# Designing an antibody Fv against a TrfB domain protein

Our target was the TrfB transcriptional repressor protein domain-containing protein from Enterobacterales.

Target sequence: MAKPKSEIDAIRALTEVTIKGFEQIVQALDDTREAQGKVARATYNGLTSSGKSRYVASLVKEVGSQAEVSRMLNITPGRVSQLMKSEKNRKNGK

Starting Fv, numbered sequentially along each chain: VH: QVQLVQSGAEVKKPGASVKVSCKAFGYDFTVNRIHWVRQAPGQGLEWVGWINPNIGATRYAQKFQGRVTMTRDTSISTAYMELSRLRSDDTAVYYCARGRIGKPRALASWGQGTMVTVSS VL: DIQMTQSPSSVSASVGDRVTIACQASQYIFNELNWYQQRPGKAPQLLIYAAKNLESGVPSRFSGSGSGTDFTLTINSLQPEDFATYYCQQGQSSPLTFGGGTKLEIK

Structure prediction before any mutation:
């Protein structure tokens, strides 16, 4: 980094480096989410109906968010909710 | 002003390889993915893959796995796409494009395109 | 893979008209839909990102709408420079995929 000529120039240089760092982190997080999504979708698509209900219920528990599971699997939030209800009903029927 | 400048047109025979370059200007080359998209004559757009210039990580469309290699040289802000074992149906304009950071995964800035012609 | 279906494949319209182009995804993609304009002999240019947001420098006569699987691009008060092919593209999951394109011809 070139030597700053004033305090304002020094603050600007630090700000630029900080923004670059945040942008790199955002990109890395997106890379990670895509890889996780690919595995999750492959698993989901290979399951039976009852398997999907169990898988989605487990995934929501581990992820902590129905919305995020919806994004991981490329299915509607309503479908996630439906699968969660189906698994809950299965457990209660025993 | 963001600009992506690509290498010139290439004419190749089936079985050869081609390496297209894409030089970036006007932004920090390391913070955005560089995507490669091709367009066969008179046809639509087809995504080939991306490279993250910061770390060199790549993702390729399955159709190109084993035939495409994407690299970069950060010292000259340049991305490369090499496609091997060329076939006549690889004839297309190949574009590089600067991806937006994160989501949405939109292609904000495009190079001018490089025509690659594969003919016997 | 997520398939993107565009309709119509071509449309003819007059200067001043409103034109609507549709795009449908084979899987739920939330708002992860982008629109591009490609003028003859030129590279594509981003028009709209995340379904509804205009890219900097894009005229306000362009607008996007939709979410989930069904999206539209609307051009209000069509201008001669809008003669081009328009593509939708999903960014939800790799591989990134494009619609087949809509060629807009101005009468």
């Amino acid at each position: 980094m070139a030597k700053p000529k004033s305090e304002i120039d020094a603050i600007r240089a630090l700000t630029e480096v900080t923004i670059k760092g945040f942008e790199q982190i955002v990109q890395a997080l997106d890379d990670t989410r895509e890889a996780q999504g690919k595995v999750a979708r492959a698993t989901y698509n290979g399951l039976t109906s009852s398997g999907k209900s169990r898988y989605v219920a487990s995934l929501v528990k581990e992820v902590g968010s129905q919305a995020e599971v919806s994004r991981m699997l490329n299915i509607t939030p309503g479908r996630v909710s439906q699968l969660m209800k189906s698994e809950k009903n299965r457990k209660n029927g025993k | 002003q963001v600009q992506l400048v690509q290498s010139g047109a290439e004419v190749k025979k089936p079985g050869a390889s081609v390496k297209v370059s894409c030089k970036a200007f006007g932004y920090d080359f390391t913070v955005n993915r560089i995507h490669w998209v091709r367009q066969a004559p008179g046809q639509g757009l087809e995504w080939v893959g991306w490279i993250n210039p910061n770390i060199g990580a790549t993702r390729y469309a399955q159709k190109f796995q084993g035939r495409v290699t994407m690299t970069r040289d950060t010292s000259i802000s340049t991305a490369y796409m090499e496609l091997s074992r060329l076939r006549s149906d690889d004839t297309a304009v190949y574009y590089c494009a600067r991806g937006r950071i994160g989501k949405p995964r939109a292609l904000a800035s495009w190079g001018q395109g490089t025509m690659v012609t594969v003919s016997s | 893979d997520i398939q993107m279906t565009q309709s119509p494949s071509s449309v003819s319209a007059s200067v001043g008209d409103r034109v609507t182009i549709a795009c449908q995804a084979s899987q739920y993609i939330f708002n992860e839909l982008n629109w591009y304009q490609q003028r003859p002999g030129k590279a594509p240019q981003l028009l709209i990102y995340a379904a509804k947001n205009l890219e900097s420098g894009v005229p306000s006569r362009f607008s996007g709408s939709g979410s989930g699987t069904d999206f539209t691009l609307t051009i209000n008060s069509l201008q001669p420079e809008d003669f081009a092919t328009y593509y939708c593209q999903q960014g939800q999951s790799s591989p990134l995929t494009f619609g087949g394109g809509t060629k807009l011809e101005i009468k």

Every structure and outcome here was predicted by computer, and none was tested in the laboratory.

## The VL loops beside target residues 70 to 77

The first candidate, VL Gln92Tyr, likely disfavored complex formation compared with the starting design. In CDR-L3, the glutamine had hydrogen-bonded to the backbone of target Arg71 and to target Asn74. With tyrosine there, the complex could not be modelled reliably, so I can only infer that a bulky ring was a poor substitute for a flexible amide. The starting design remained the running best.

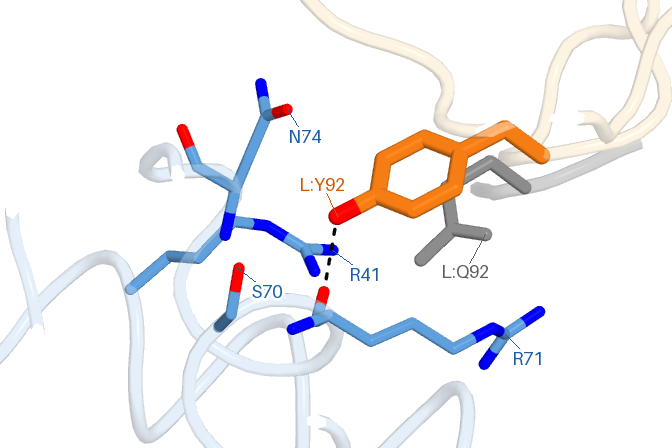
VL Gln92Tyr, with the old side chain in gray, the new one in orange, and target Arg41, Ser70, Arg71 and Asn74 in blue. The close-ups each come from a single predicted structure, whose polar contacts are dashed; only those that persist from model to model count as bonds in the text.

In the VL Tyr28Lys variant, the binder's predicted hold on the target was weaker. This CDR-L1 tyrosine had rested against target Ile75 and Thr76, while the lysine variant gave no trustworthy arrangement to inspect. An aromatic ring offers a broad, flat face for packing, which a slender, charged chain presumably could not supply. The tyrosine stayed.

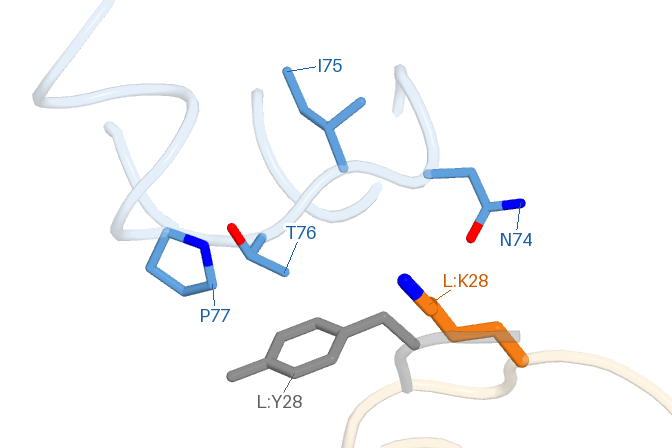
VL Tyr28Lys beside target Asn74, Ile75, Thr76 and Pro77.

The VL Gln92Arg variant brought no gain and no loss in predicted binding. Arginine preserved the glutamine's hydrogen bonds to target Asn74 and the Arg71 backbone, and it also lay against Arg71. Over in VH, some hydrogen bonds formed and others disappeared. Taken with the tyrosine result, this suggested that position 92 suited a long, flexible hydrogen-bond donor. The running best kept its glutamine.

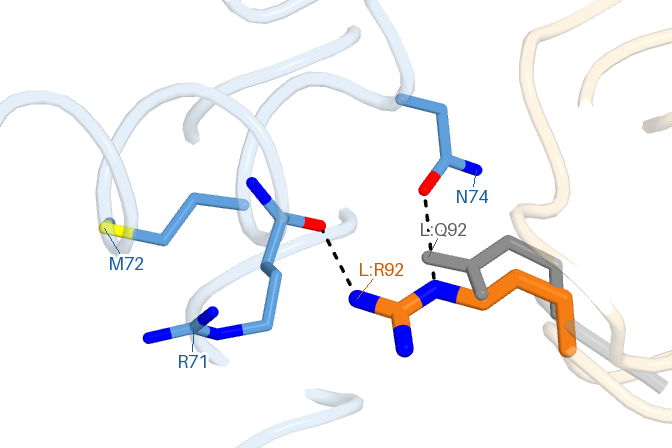
VL Gln92Arg with target Arg71, Met72 and Asn74.

## The VH loops along the helix around target Gln27

Had VH Gly102Leu gone ahead, the running best would merely have been matched as a predicted binder, so it was left aside. The CDR-H3 glycine had used its backbone to hydrogen-bond to target Gln27. Leucine gave up that bond and only grazed target Phe22 and Val26. A few other VH contacts went too, but the backbones of VH Val31 and Arg33 picked up hydrogen bonds to target Gln27, which may have balanced the losses.

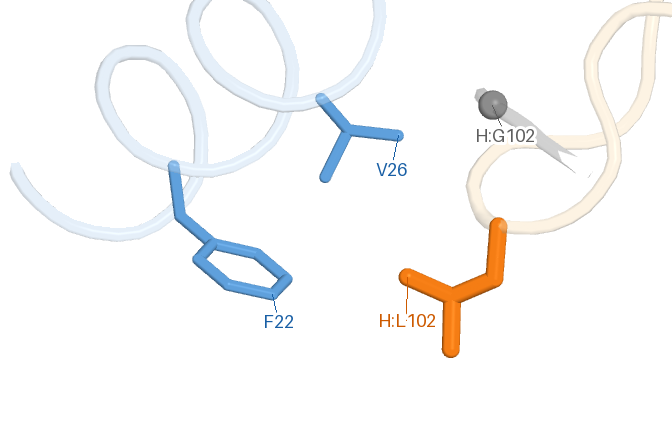
VH Gly102Leu near target Phe22 and Val26, with the old binder superimposed on the new pose.

VH Arg33Glu, when compared with the running best, produced far looser predicted binding and was discarded. This CDR-H1 arginine had lain against target Gln27 and formed salt bridges with target Asp30 and Asp31. No dependable structure emerged for the glutamate variant. The likely explanation was electrostatic, since the replacement removed a positive partner for those neighboring acids and offered them another negative charge.

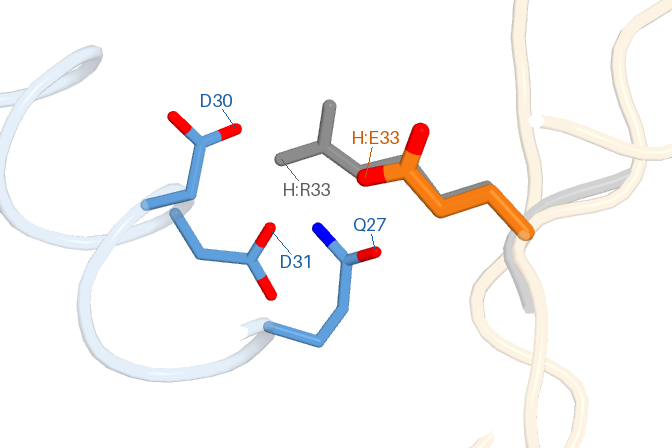
VH Arg33Glu, with the variant placed on the earlier design's pose beside target Gln27, Asp30 and Asp31.

## CDR-L1 and CDR-L3, from target Arg71 to Glu34

VL Phe30Asp likely favored complex formation, and by a large margin. The CDR-L1 phenylalanine had leaned on target Ser70 and Arg71. Aspartate no longer packed against Ser70, but it stayed against Arg71 and formed a salt bridge with it. I would read that as a charged target residue finding a complementary partner where it had previously met only a nonpolar ring.

Elsewhere, VL Tyr28 gained packing against target Asn74, as did VH Ile101 against target Gln27, although VH Arg105 came near the like charge of the target's own Arg33. This candidate became the running best, and VL Asp30 was carried forward.

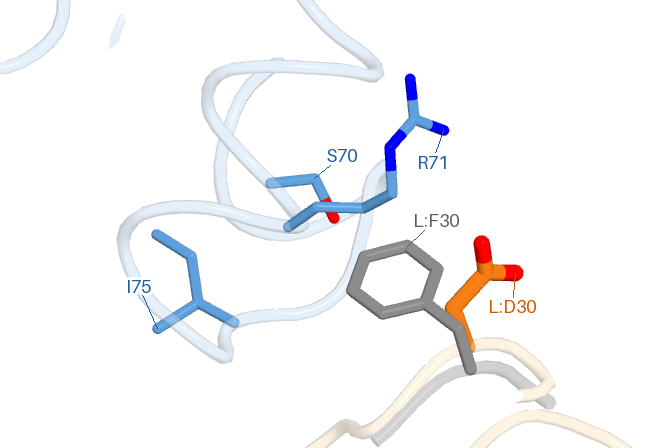
VL Phe30Asp alongside target Ser70, Arg71 and Ile75.

With VL Ser93Gly, the modelled hold on the target was weaker than that of the new running best. The CDR-L3 serine had hydrogen-bonded to target Asn74, whereas glycine just brushed target Glu34. The effects spread into VH, where Arg33 gained a salt bridge to target Glu34, Arg59 lost one to the same residue, and Trp50 came away from target Asp31. Removing the hydroxyl and making the loop more flexible could both have contributed. Serine was retained.

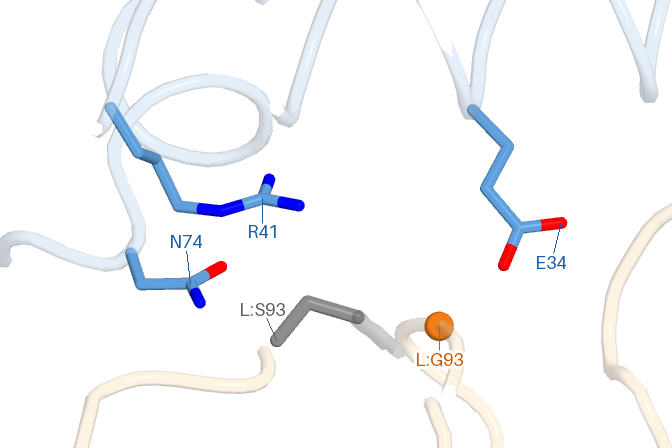
VL Ser93Gly with target Glu34, Arg41 and Asn74.

The VL Tyr28Trp variant was one to drop, as it was predicted to bind the target worse. In the running best, the tyrosine lay along the target from Asn74 through Pro77, and its backbone hydrogen-bonded to the backbone of Asn74. Tryptophan still covered target Ile75, Thr76 and Pro77, but lost both the packing and the bond at Asn74. The larger ring system may have kept the two backbones from sitting together.

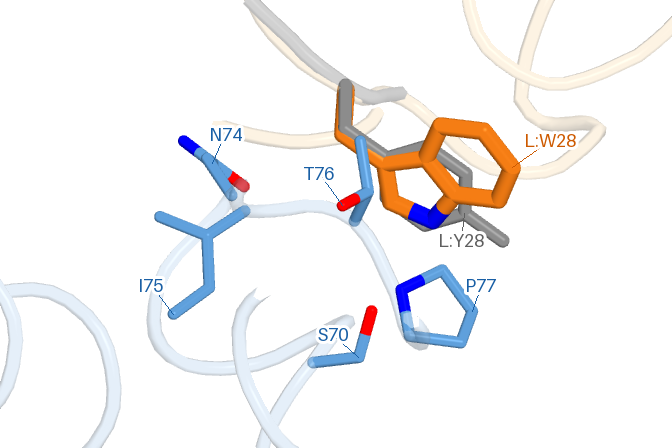
VL Tyr28Trp beside target Ser70 and the stretch from Asn74 to Pro77.

If VL Ser94Gly had been adopted, the running best would still have been the better predicted binder. This CDR-L3 serine had hydrogen-bonded to target Glu34 through both backbone and side chain, and glycine kept only the backbone bond. Packing was also lost between VH Trp50 and target Asp31, and between VH Arg105 and target Glu34. A hydroxyl is a natural donor to a carboxylate, and this one plausibly helped steady the site. It stayed in the design.

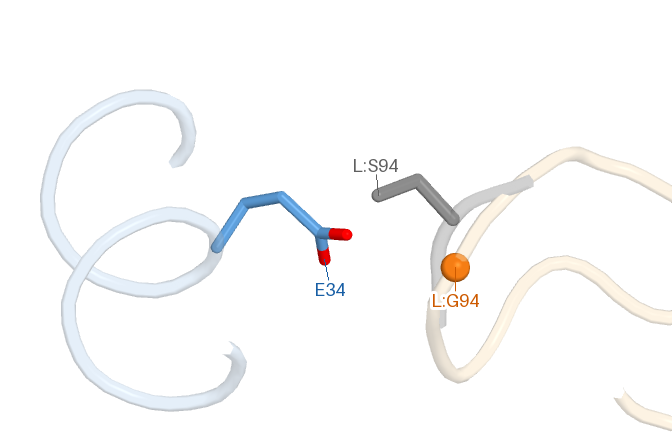
VL Ser94Gly next to target Glu34.

Set against the running best, VL Tyr28Phe produced roughly equivalent computed binding. Phenylalanine reproduced the tyrosine's packing from target Asn74 through Pro77, along with the backbone bond to Asn74, though VH Ile101 lost its packing against target Gln27. So the hydroxyl appeared dispensable. Recall that lysine and tryptophan had both fared worse here, which pointed to a single aromatic ring as the useful feature. With nothing gained, the tyrosine was kept.

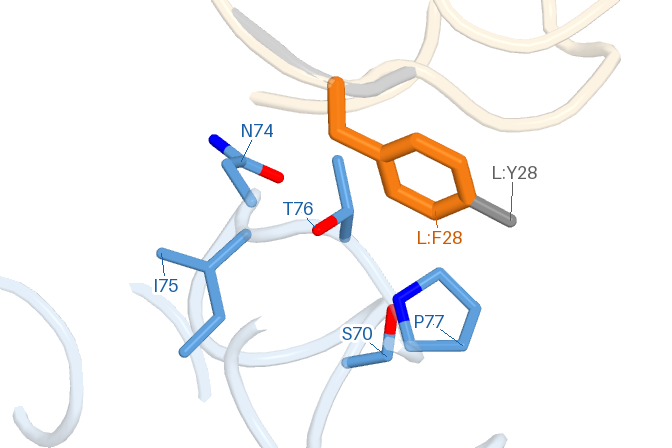
VL Tyr28Phe with target Ser70, Asn74, Ile75, Thr76 and Pro77.

## CDR-H1 and CDR-H3 against target residues 19 to 34

VH Thr30Tyr likely disfavored complex formation, and strongly so. The CDR-H1 threonine had hydrogen-bonded to target Gln24, and tyrosine simply rested against that residue. Meanwhile, in CDR-H2, VH Asn54 lost its packing against target Gln24 and VH Trp50 its packing against target Asp31. VH Arg105 did move away from target Arg33, but that was evidently no rescue. My inference is that the large ring disturbed a closely fitted polar patch. The candidate was set aside.

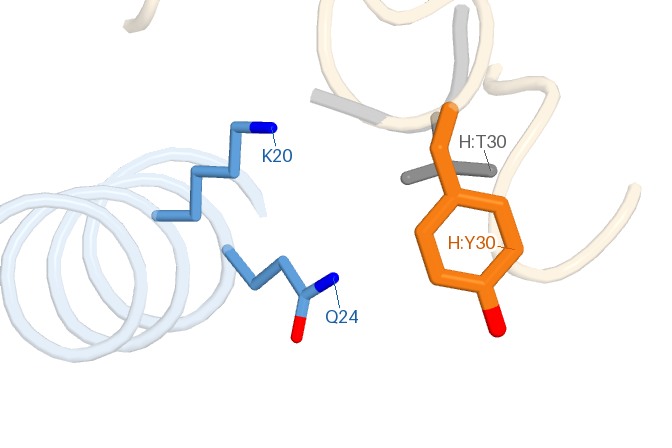
VH Thr30Tyr near target Lys20 and Gln24.

In the VH Arg33Lys variant, the expected grip on the target was weaker. Lysine preserved the positive charge and the salt bridge to target Asp31, but it lost the bridge to Asp30 and the packing against target Gln27. Charge alone therefore seemed insufficient. Arginine's broad, flat guanidinium group can span adjacent acids more readily than lysine's compact amino group, and the running best kept it.

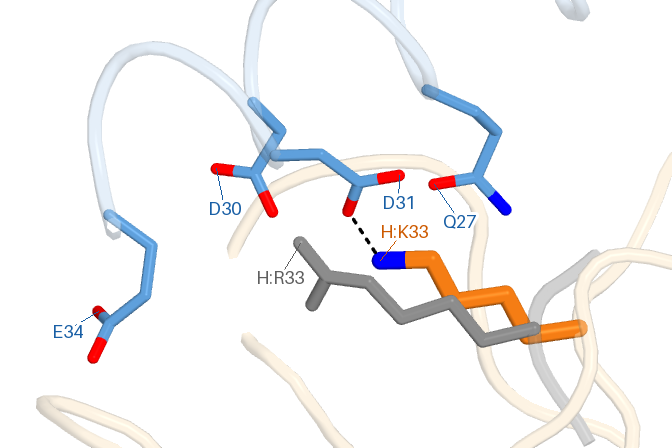
VH Arg33Lys facing target Gln27, Asp30, Asp31 and Glu34.

The VH Gly102Val variant was dropped, with worse predicted binding. The glycine's backbone bond to target Gln27 vanished, and valine found no consistent contact of its own. VH Pro104 settled against target Asp30, but VH Ile101 came away from target Val26 and Gln27. Leucine had been tolerated here, albeit in the starting design, when other residues took over hydrogen bonding to target Gln27. Valine branches closer to the backbone and may have bent the loop without similar compensation.

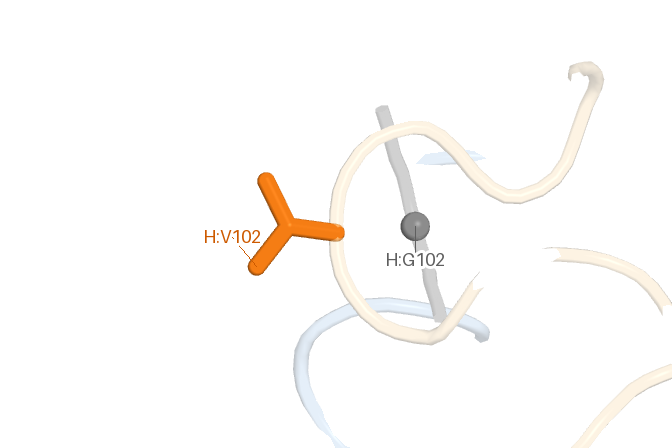
VH Gly102Val, with the old binder superimposed on the new pose and no target residue near enough to be drawn.

Had VH Arg33Ser gone ahead, the running best would have been by far the better predicted binder, so arginine stayed. The serine variant could not be placed on the target with any certainty. A short, neutral side chain could not form the salt bridges to target Asp30 and Asp31, and probably could not cover target Gln27 either. That fitted the whole series, in which keeping the charge with lysine cost something, while removing or reversing it cost much more.

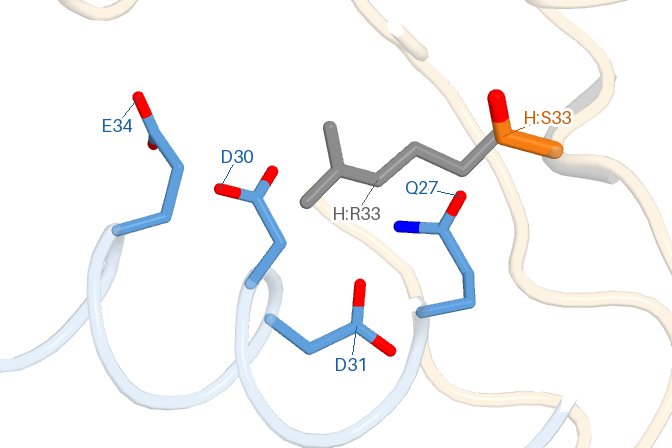
VH Arg33Ser, with the variant placed on the earlier design's pose beside target Gln27, Asp30, Asp31 and Glu34.

VH Ile101His, when compared with the running best, produced tighter predicted binding. The CDR-H3 isoleucine had packed against target Glu23, Val26 and Gln27, yet histidine made only glancing contact with target Ile19 and Glu23. Its own contacts did not explain the gain.

There were changes in CDR-H1, however. The VH Val31 backbone gained hydrogen bonds to target Gln24 and Gln27, the VH Thr30 side chain switched its bond from target Gln24 to Lys20, and VH Asp28 lost its packing and salt bridge with that lysine. Histidine may have let VH settle differently along the helix. The replacement was kept.

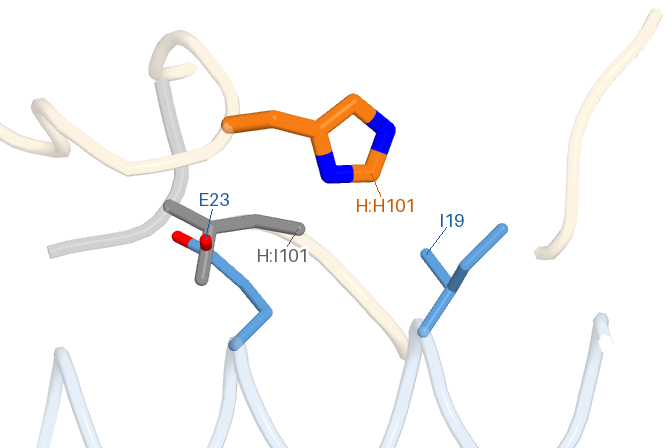
VH Ile101His near target Ile19 and Glu23, with the old binder superimposed on the new pose.

## The whole interface

The best design overall was VH Ile101His/VL Phe30Asp, which was predicted to bind far better than the starting Fv and had a confidently modelled interface.

Final sequence: VH: QVQLVQSGAEVKKPGASVKVSCKAFGYDFTVNRIHWVRQAPGQGLEWVGWINPNIGATRYAQKFQGRVTMTRDTSISTAYMELSRLRSDDTAVYYCARGRHGKPRALASWGQGTMVTVSS VL: DIQMTQSPSSVSASVGDRVTIACQASQYIDNELNWYQQRPGKAPQLLIYAAKNLESGVPSRFSGSGSGTDFTLTINSLQPEDFATYYCQQGQSSPLTFGGGTKLEIK

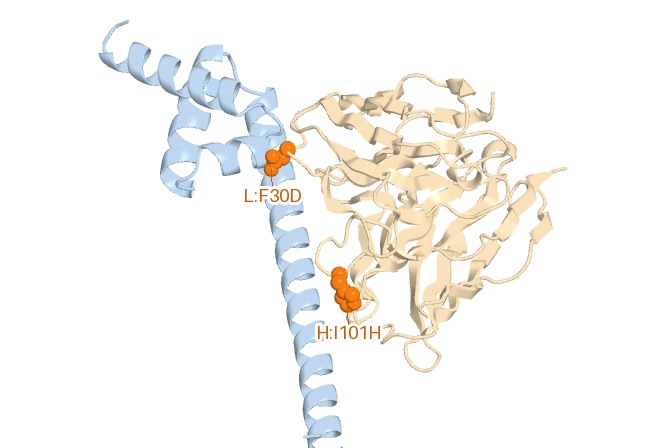
The final complex, with the target in pale blue, the binder in pale orange and the side chains of VH Ile101His/VL Phe30Asp as orange spheres.

So what did this target want from a binder? The predictions favored matching its charges patch by patch. The acidic face formed by target Asp30, Asp31 and Glu34 called for arginine at VH 33, where lysine, serine and glutamate all fell short. VH Arg105 also bridged to that face, though it was never varied. Opposite target Arg71, the preference was for a negative charge, supplied by aspartate at VL 30.

Along target Asn74 to Pro77, the predictions favored a single aromatic ring at VL 28, either tyrosine or phenylalanine. They also favored a flexible donor such as glutamine or arginine at VL 92, and serine over glycine at VL 93 and 94. Beside target residues 19 to 27, they preferred a small, polar threonine at VH 30 and histidine over isoleucine at VH 101, the latter perhaps for indirect reasons. Glycine served at VH 102, with leucine tolerated in the starting design.

Finally, the predictions argued against bulky rings at the hydrogen-bonding positions VH 30 and VL 92, against lysine or tryptophan at VL 28, and against valine at VH 102. Their most consistent warning was against giving up the arginine that spanned the target's neighboring aspartates.